Substitutions in a minibinder against a Zoogloea Mor family protein

The target is a Mor transcription activator family protein from Zoogloea.

Target sequence: MPDKRQLPRLSTTPAADLSPLQAALGADYPEIWCTIAECLYIGLPTDPAVAALDVAQRITLAITLADVLRAHLGGQQPYLPVGTDYESTLKYRELYARFNGRNLIELQPESGVTARHLYRIFEAMRREDLARRQCGFNF

Starting binder: SSSIAAAFLAFISGGGSPEVRKFLEDLSDLLDDLENDEDDDDVEDSFESLQDEADSLSDNPPLADFFSNILEALYDRYEKKKKKS

Computed backbone of the complex, before any changes:
Amino acid sequence: MPDKRQLPRLSTTPAADLSPLQAALGADYPEIWCTIAECLYIGLPTDPAVAALDVAQRITLAITLADVLRAHLGGQQPYLPVGTDYESTLKYRELYARFNGRNLIELQPESGVTARHLYRIFEAMRREDLARRQCGFNF
Amino acid sequence: SSSIAAAFLAFISGGGSPEVRKFLEDLSDLLDDLENDEDDDDVEDSFESLQDEADSLSDNPPLADFFSNILEALYDRYEKKKKKS
């Protein structure tokens, strides 16, 4: 009888399917956490709403959830609000992409959280993005 | 619906079931051992114990499958590293 498991397995996933995620994670992301992010990336699209997202959105979601879990298990307070779902997670990343340092008040109503909380989300996302791209260099 | 993302986000926001919290806390201990290249019977026991915990999440089968997939991928990495040394 066929295996009744519903989720794709990393061991049977072609390496080419993982390359876009691996590039976005970067060389300094710990290998074990890359494995966890890869499992999220291939598993989350079993939800049809996630399967409808484009590849860039699916990558963003997998990395964000891996980053939040890594911070939480490392003893840091989670930066996503209680009750956040995947749609809200993607919304925060989209708002962050539009944030320019001066338009917080214009973005806040879309977020559903206080301006102070939204800024803390943006600070955490900025730190994660800088750590991945710049390998810790400060200019 | 009981999606992986919803269960995961519930945990990291301070919610989630005690069983999911226990699994992720025990997983954190295993991840520390793997990052330090531990290779002993305690690591093997941890994989077995975590798989039993994942199997116990029967009220959320997609999440149980997800946790089993993580363990499978981590065990494969561990075995390849052990054989290479």

All structures and binding effects here were computed, not measured.

1. The first trial was S28M in binder helix 2, where the serine rested against target L73. The predicted strength of binding persisted, so the starting design remained the parent. Methionine also reached target W33, L69 and H72, but covering more of this largely hydrophobic patch apparently added little.

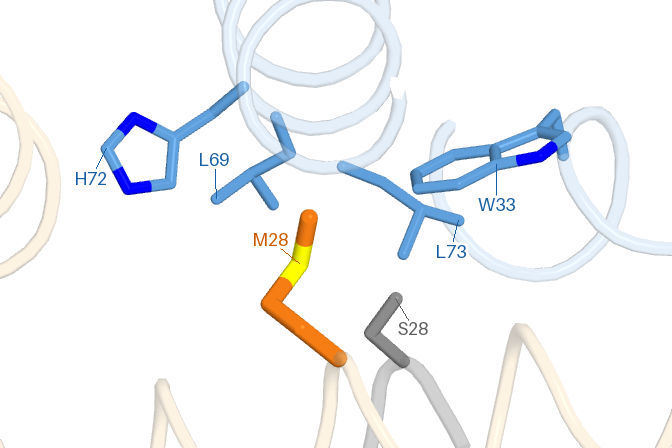
S28M beside target W33, L69, H72 and L73, with the old side chain gray, the new one orange and target residues blue. Here and below, any dashes link polar atoms that lie close in one sampled model; the description keeps to bonds found in a majority of the models.

2. F8Y added a hydroxyl to a helix 1 ring that lay against target L40, L65 and L69. In terms of predicted binding, this was neither a gain nor a loss, and it was not kept. Tyrosine held L40 and L65 but lost L69, suggesting that either aromatic ring suited these leucines.

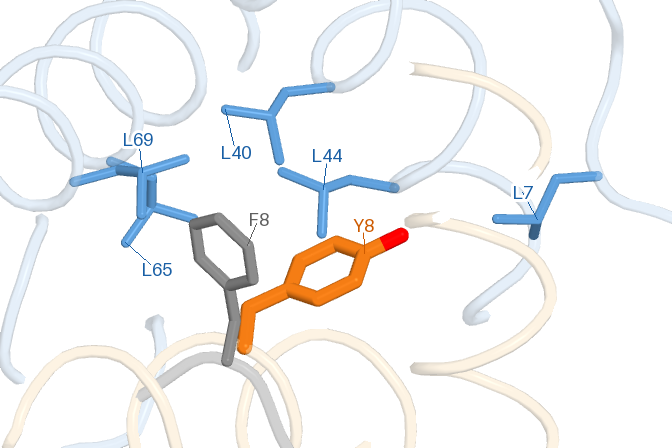
F8Y with target L40, L65 and L69.

3. N69E replaced a helix 4 asparagine that hydrogen bonded to target R5 and the backbone of P8. The substitution was predicted to impair binding and was dropped. Glutamate lost both bonds and only leaned on target L7. Unlike an amide, its carboxylate cannot donate a hydrogen bond to a backbone carbonyl, which may explain the loss.

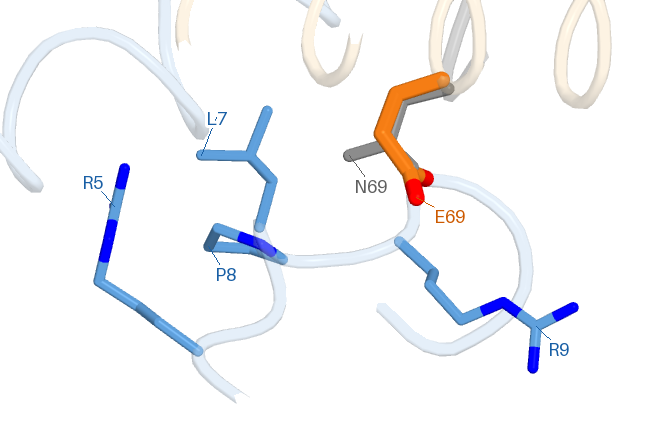
N69E with target R5, L7, P8 and R9.

4. S3H changed a serine at the start of helix 1 that touched target D47. Modelled binding strength seemed level with the parent, which stayed. Histidine only grazed D47, so this contact probably contributed little.

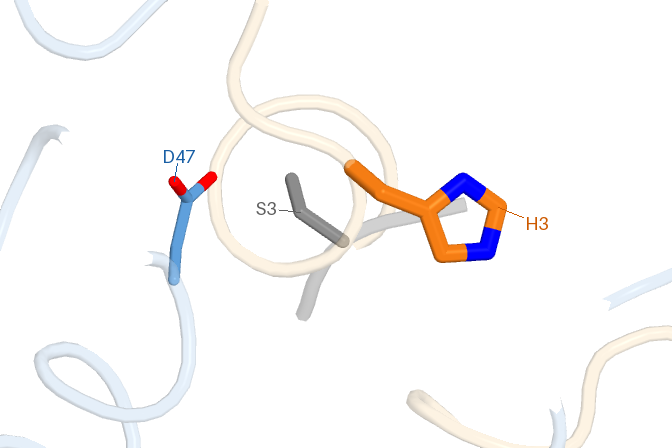
S3H with target D47.

5. P62T replaced a helix 4 proline that just brushed target L7. Predicted binding grew stronger, and this variant became the parent. Threonine made only light contact with target L7 and T46, but binder D65 gained a salt bridge and N69 a hydrogen bond, both to target R9. Removing the rigid proline may have let the helix settle better against that target loop.

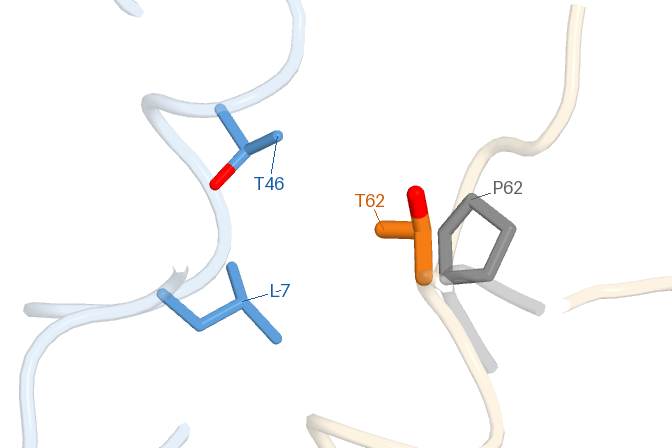
P62T with target L7 and T46.

6. L24S shrank a helix 2 leucine that hardly reached target L73. Computed binding was neither better nor worse, and leucine stayed. Serine skimmed target H72 and L73, and the binder shifted. Its S28 gained a hydrogen bond to the L73 backbone while its F11 left H72 and L73, changes that may have cancelled out.

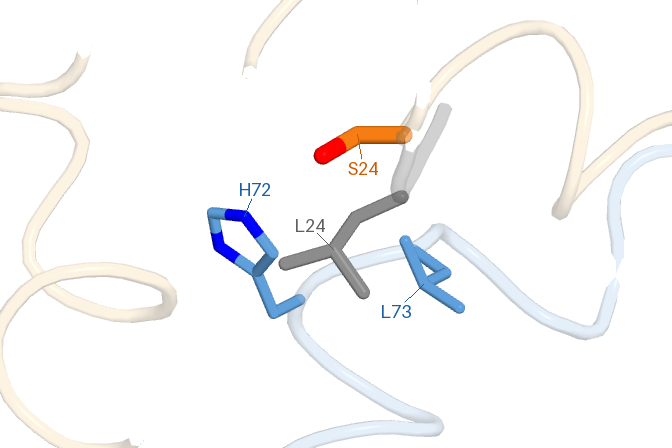
L24S with target H72 and L73, the old binder laid onto the new pose.

7. F11S removed a helix 1 ring that sat against target L69, H72 and L73. The model suggested that this made no difference to binding, and the parent was unchanged. Serine had no lasting target contact, so the ring was evidently less important than its contacts implied.

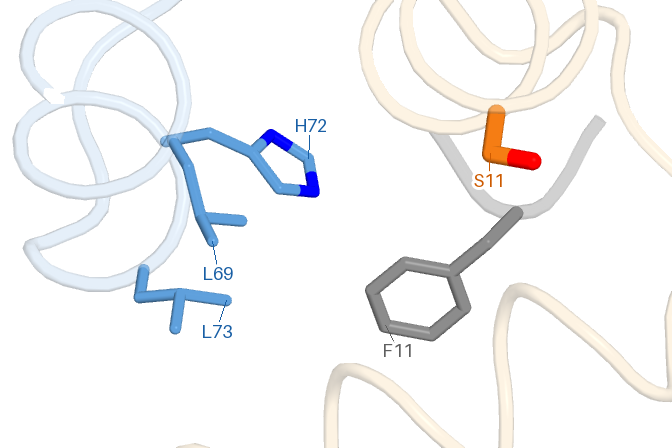
F11S with target L69, H72 and L73.

8. T62A trimmed the helix 4 threonine that lightly touched target L7 and T46. Predicted binding strength came out lower than for the parent, so threonine stayed. Alanine only brushed L7. Since both proline and alanine fared worse, threonine probably offered something beyond the absence of proline, though such faint contacts did not show what.

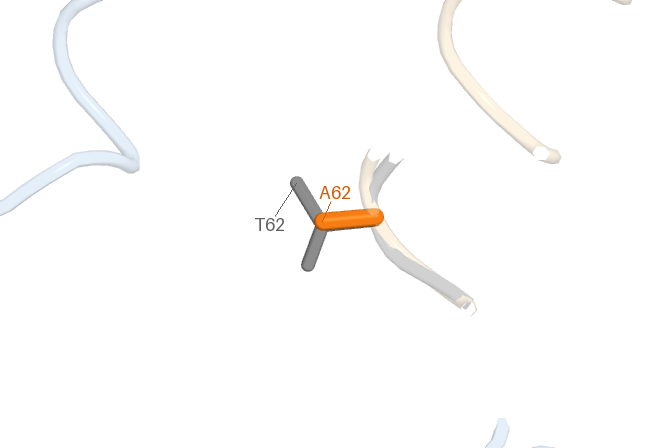
T62A, with the old binder laid onto the new pose and no target residue close enough to draw.

9. D65E lengthened a helix 4 aspartate that contacted target L7 and formed a salt bridge with R9. The computed strength of binding held steady, and the substitution was set aside. Glutamate gave up R9 but lay against target Q6 and L7 and hydrogen bonded to the L7 backbone, apparently an even trade.

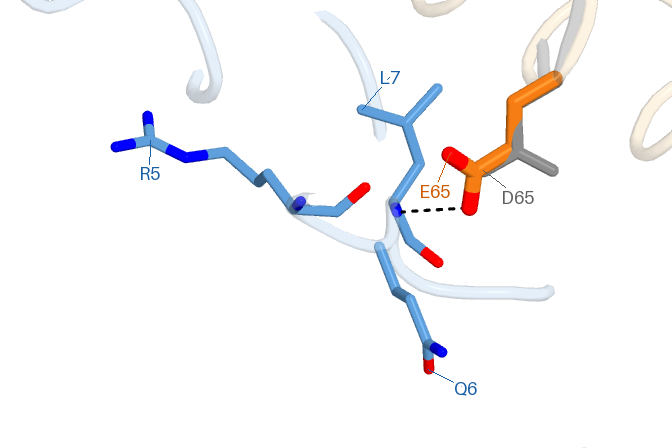
D65E with target R5, Q6 and L7.

10. E35N shortened and neutralized a helix 2 glutamate resting on target I32. For predicted binding, it was neither a step forward nor a step back, and it was not adopted. Asparagine scarcely reached I32, so neither the charge nor that packing seemed essential.

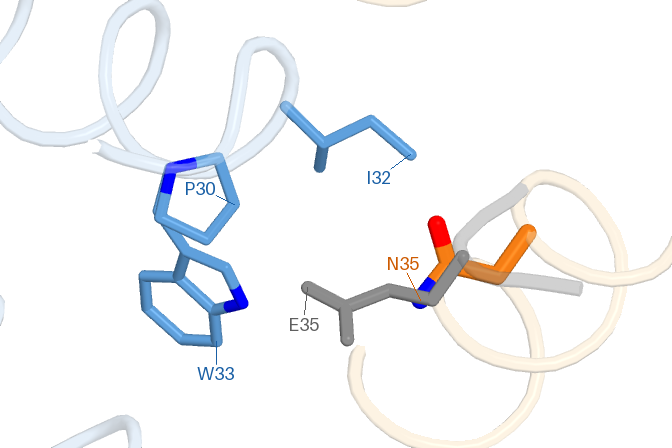
E35N with target P30, I32 and W33.

11. E72D shortened a helix 4 glutamate that paired with target R9 and hydrogen bonded to S11. It was predicted to leave binding unchanged, and glutamate stayed. Aspartate lost the S11 bond but preserved the salt bridge, probably the more useful interaction.

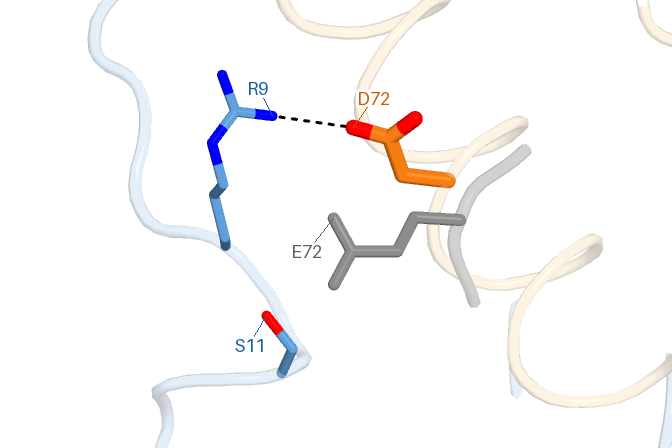
E72D with target R9 and S11.

12. I12A cut back a helix 1 isoleucine that met target V68 and H72. Modelled binding strength appeared to match the parent's, so it was not carried forward. Alanine still touched V68, and new packing by binder F8, L24 and L34 may have offset the lost bulk.

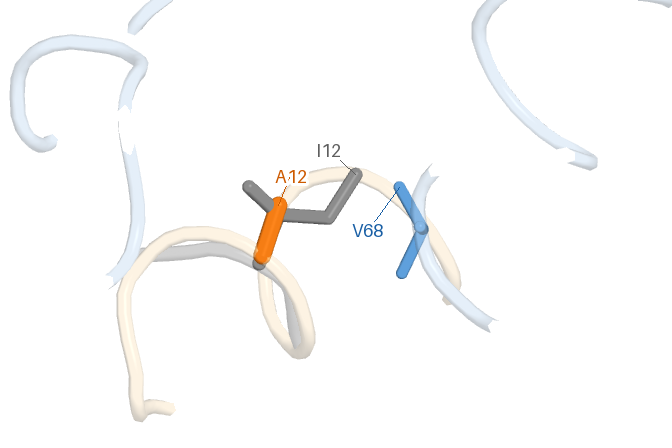
I12A with target V68, the old binder laid onto the new pose.

13. L24R put a long, charged side chain in place of the helix 2 leucine that grazed target L73. Predicted binding strengthened, and this variant became the parent, carrying P62T with it. Arginine packed against L73, presumably through its aliphatic stem, and the binder shifted. Binder A5 reached target L65, S28 hydrogen bonded to the L73 backbone, and F11 lost its contacts. L24S had produced that S28 bond without a gain, so arginine's reach or the particular pose it favored was the likelier cause.

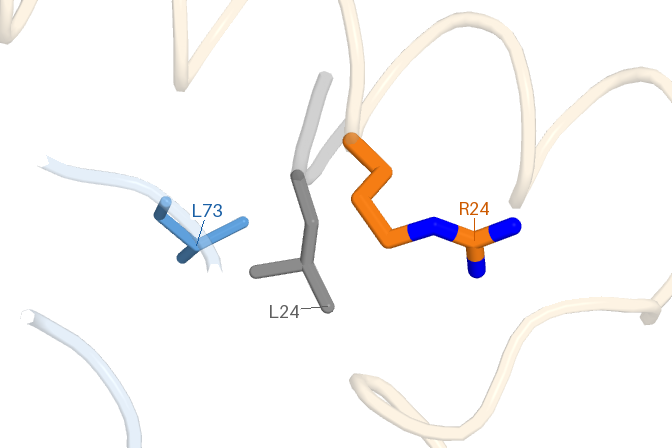
L24R with target L73, the old binder laid onto the new pose.

14. D32R reversed the charge of a helix 2 aspartate that formed a salt bridge with target R120. In terms of computed binding, it was on a par with the parent and was not kept. Arginine lost the bridge but hydrogen bonded to the backbone of target G74, Q77 and P78, which plausibly compensated.

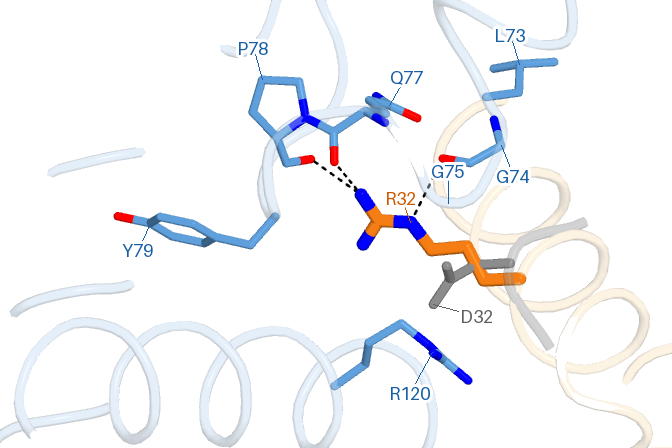
D32R with target G74, Q77, P78 and R120.

15. L31K placed a charge in helix 2 where leucine nestled against target W33 and L73. It was predicted to weaken binding and was discarded. Lysine touched the same residues, but the binder moved, pulling its A5 off target L65 and its R24 off L73. A charged group was probably costly on this hydrophobic surface.

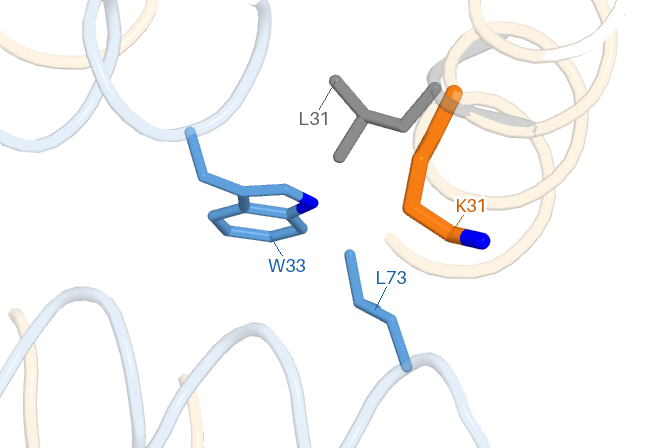
L31K with target W33 and L73, the old binder laid onto the new pose.

16. I4L moved the branch point of a helix 1 side chain that contacted target L44 and D47. Expected binding strength fell below the parent's, so isoleucine stayed. Leucine lay against target G43 and L44, while binder F66 lost both and A5 lost target L65. The different shape may have crowded out the neighboring ring.

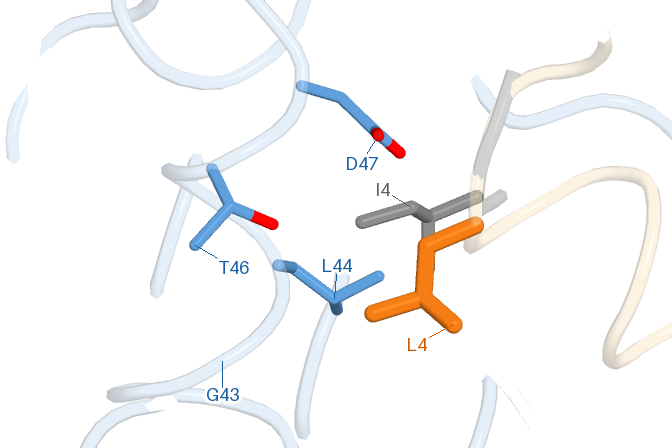
I4L with target G43, L44, T46 and D47.

The best design carried P62T and L24R. It was predicted to bind far better than the starting design, with a confidently modelled interface.

Final binder: SSSIAAAFLAFISGGGSPEVRKFREDLSDLLDDLENDEDDDDVEDSFESLQDEADSLSDNPTLADFFSNILEALYDRYEKKKKKS

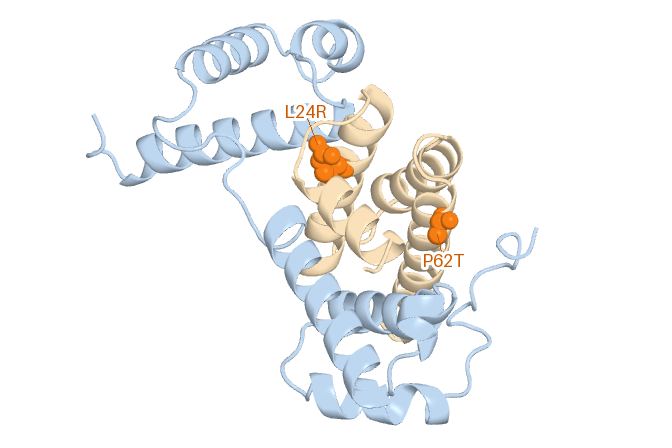
The final complex, with the target pale blue, the binder pale orange and the side chains changed from the start as orange spheres.

The predictions favor well-fitted hydrophobic side chains on this target's nonpolar surface: binder I4 against target L44, an aromatic ring at position 8 against L40, and L31 against W33 and L73. Binder F66, I70 and L74 extended that packing across target I32, I36, C39 and L40, though they were never varied. At the margins, the models prefer threonine at binder position 62 and arginine at 24.

Along the target's N-terminal loop, the predictions favor binder N69 bonding to the P8 backbone, and accept either acid at 72 opposite R9. The final model also paired binder D32 with target R120 and D33 with R116, although the D32 bridge was replaceable. Binder positions 3, 11, 12, 28 and 35 tolerated the substitutions tried, and extra contacts alone did not ensure a gain. The predictions argue against glutamate at 69, lysine at 31, leucine at 4, and proline or alanine at 62.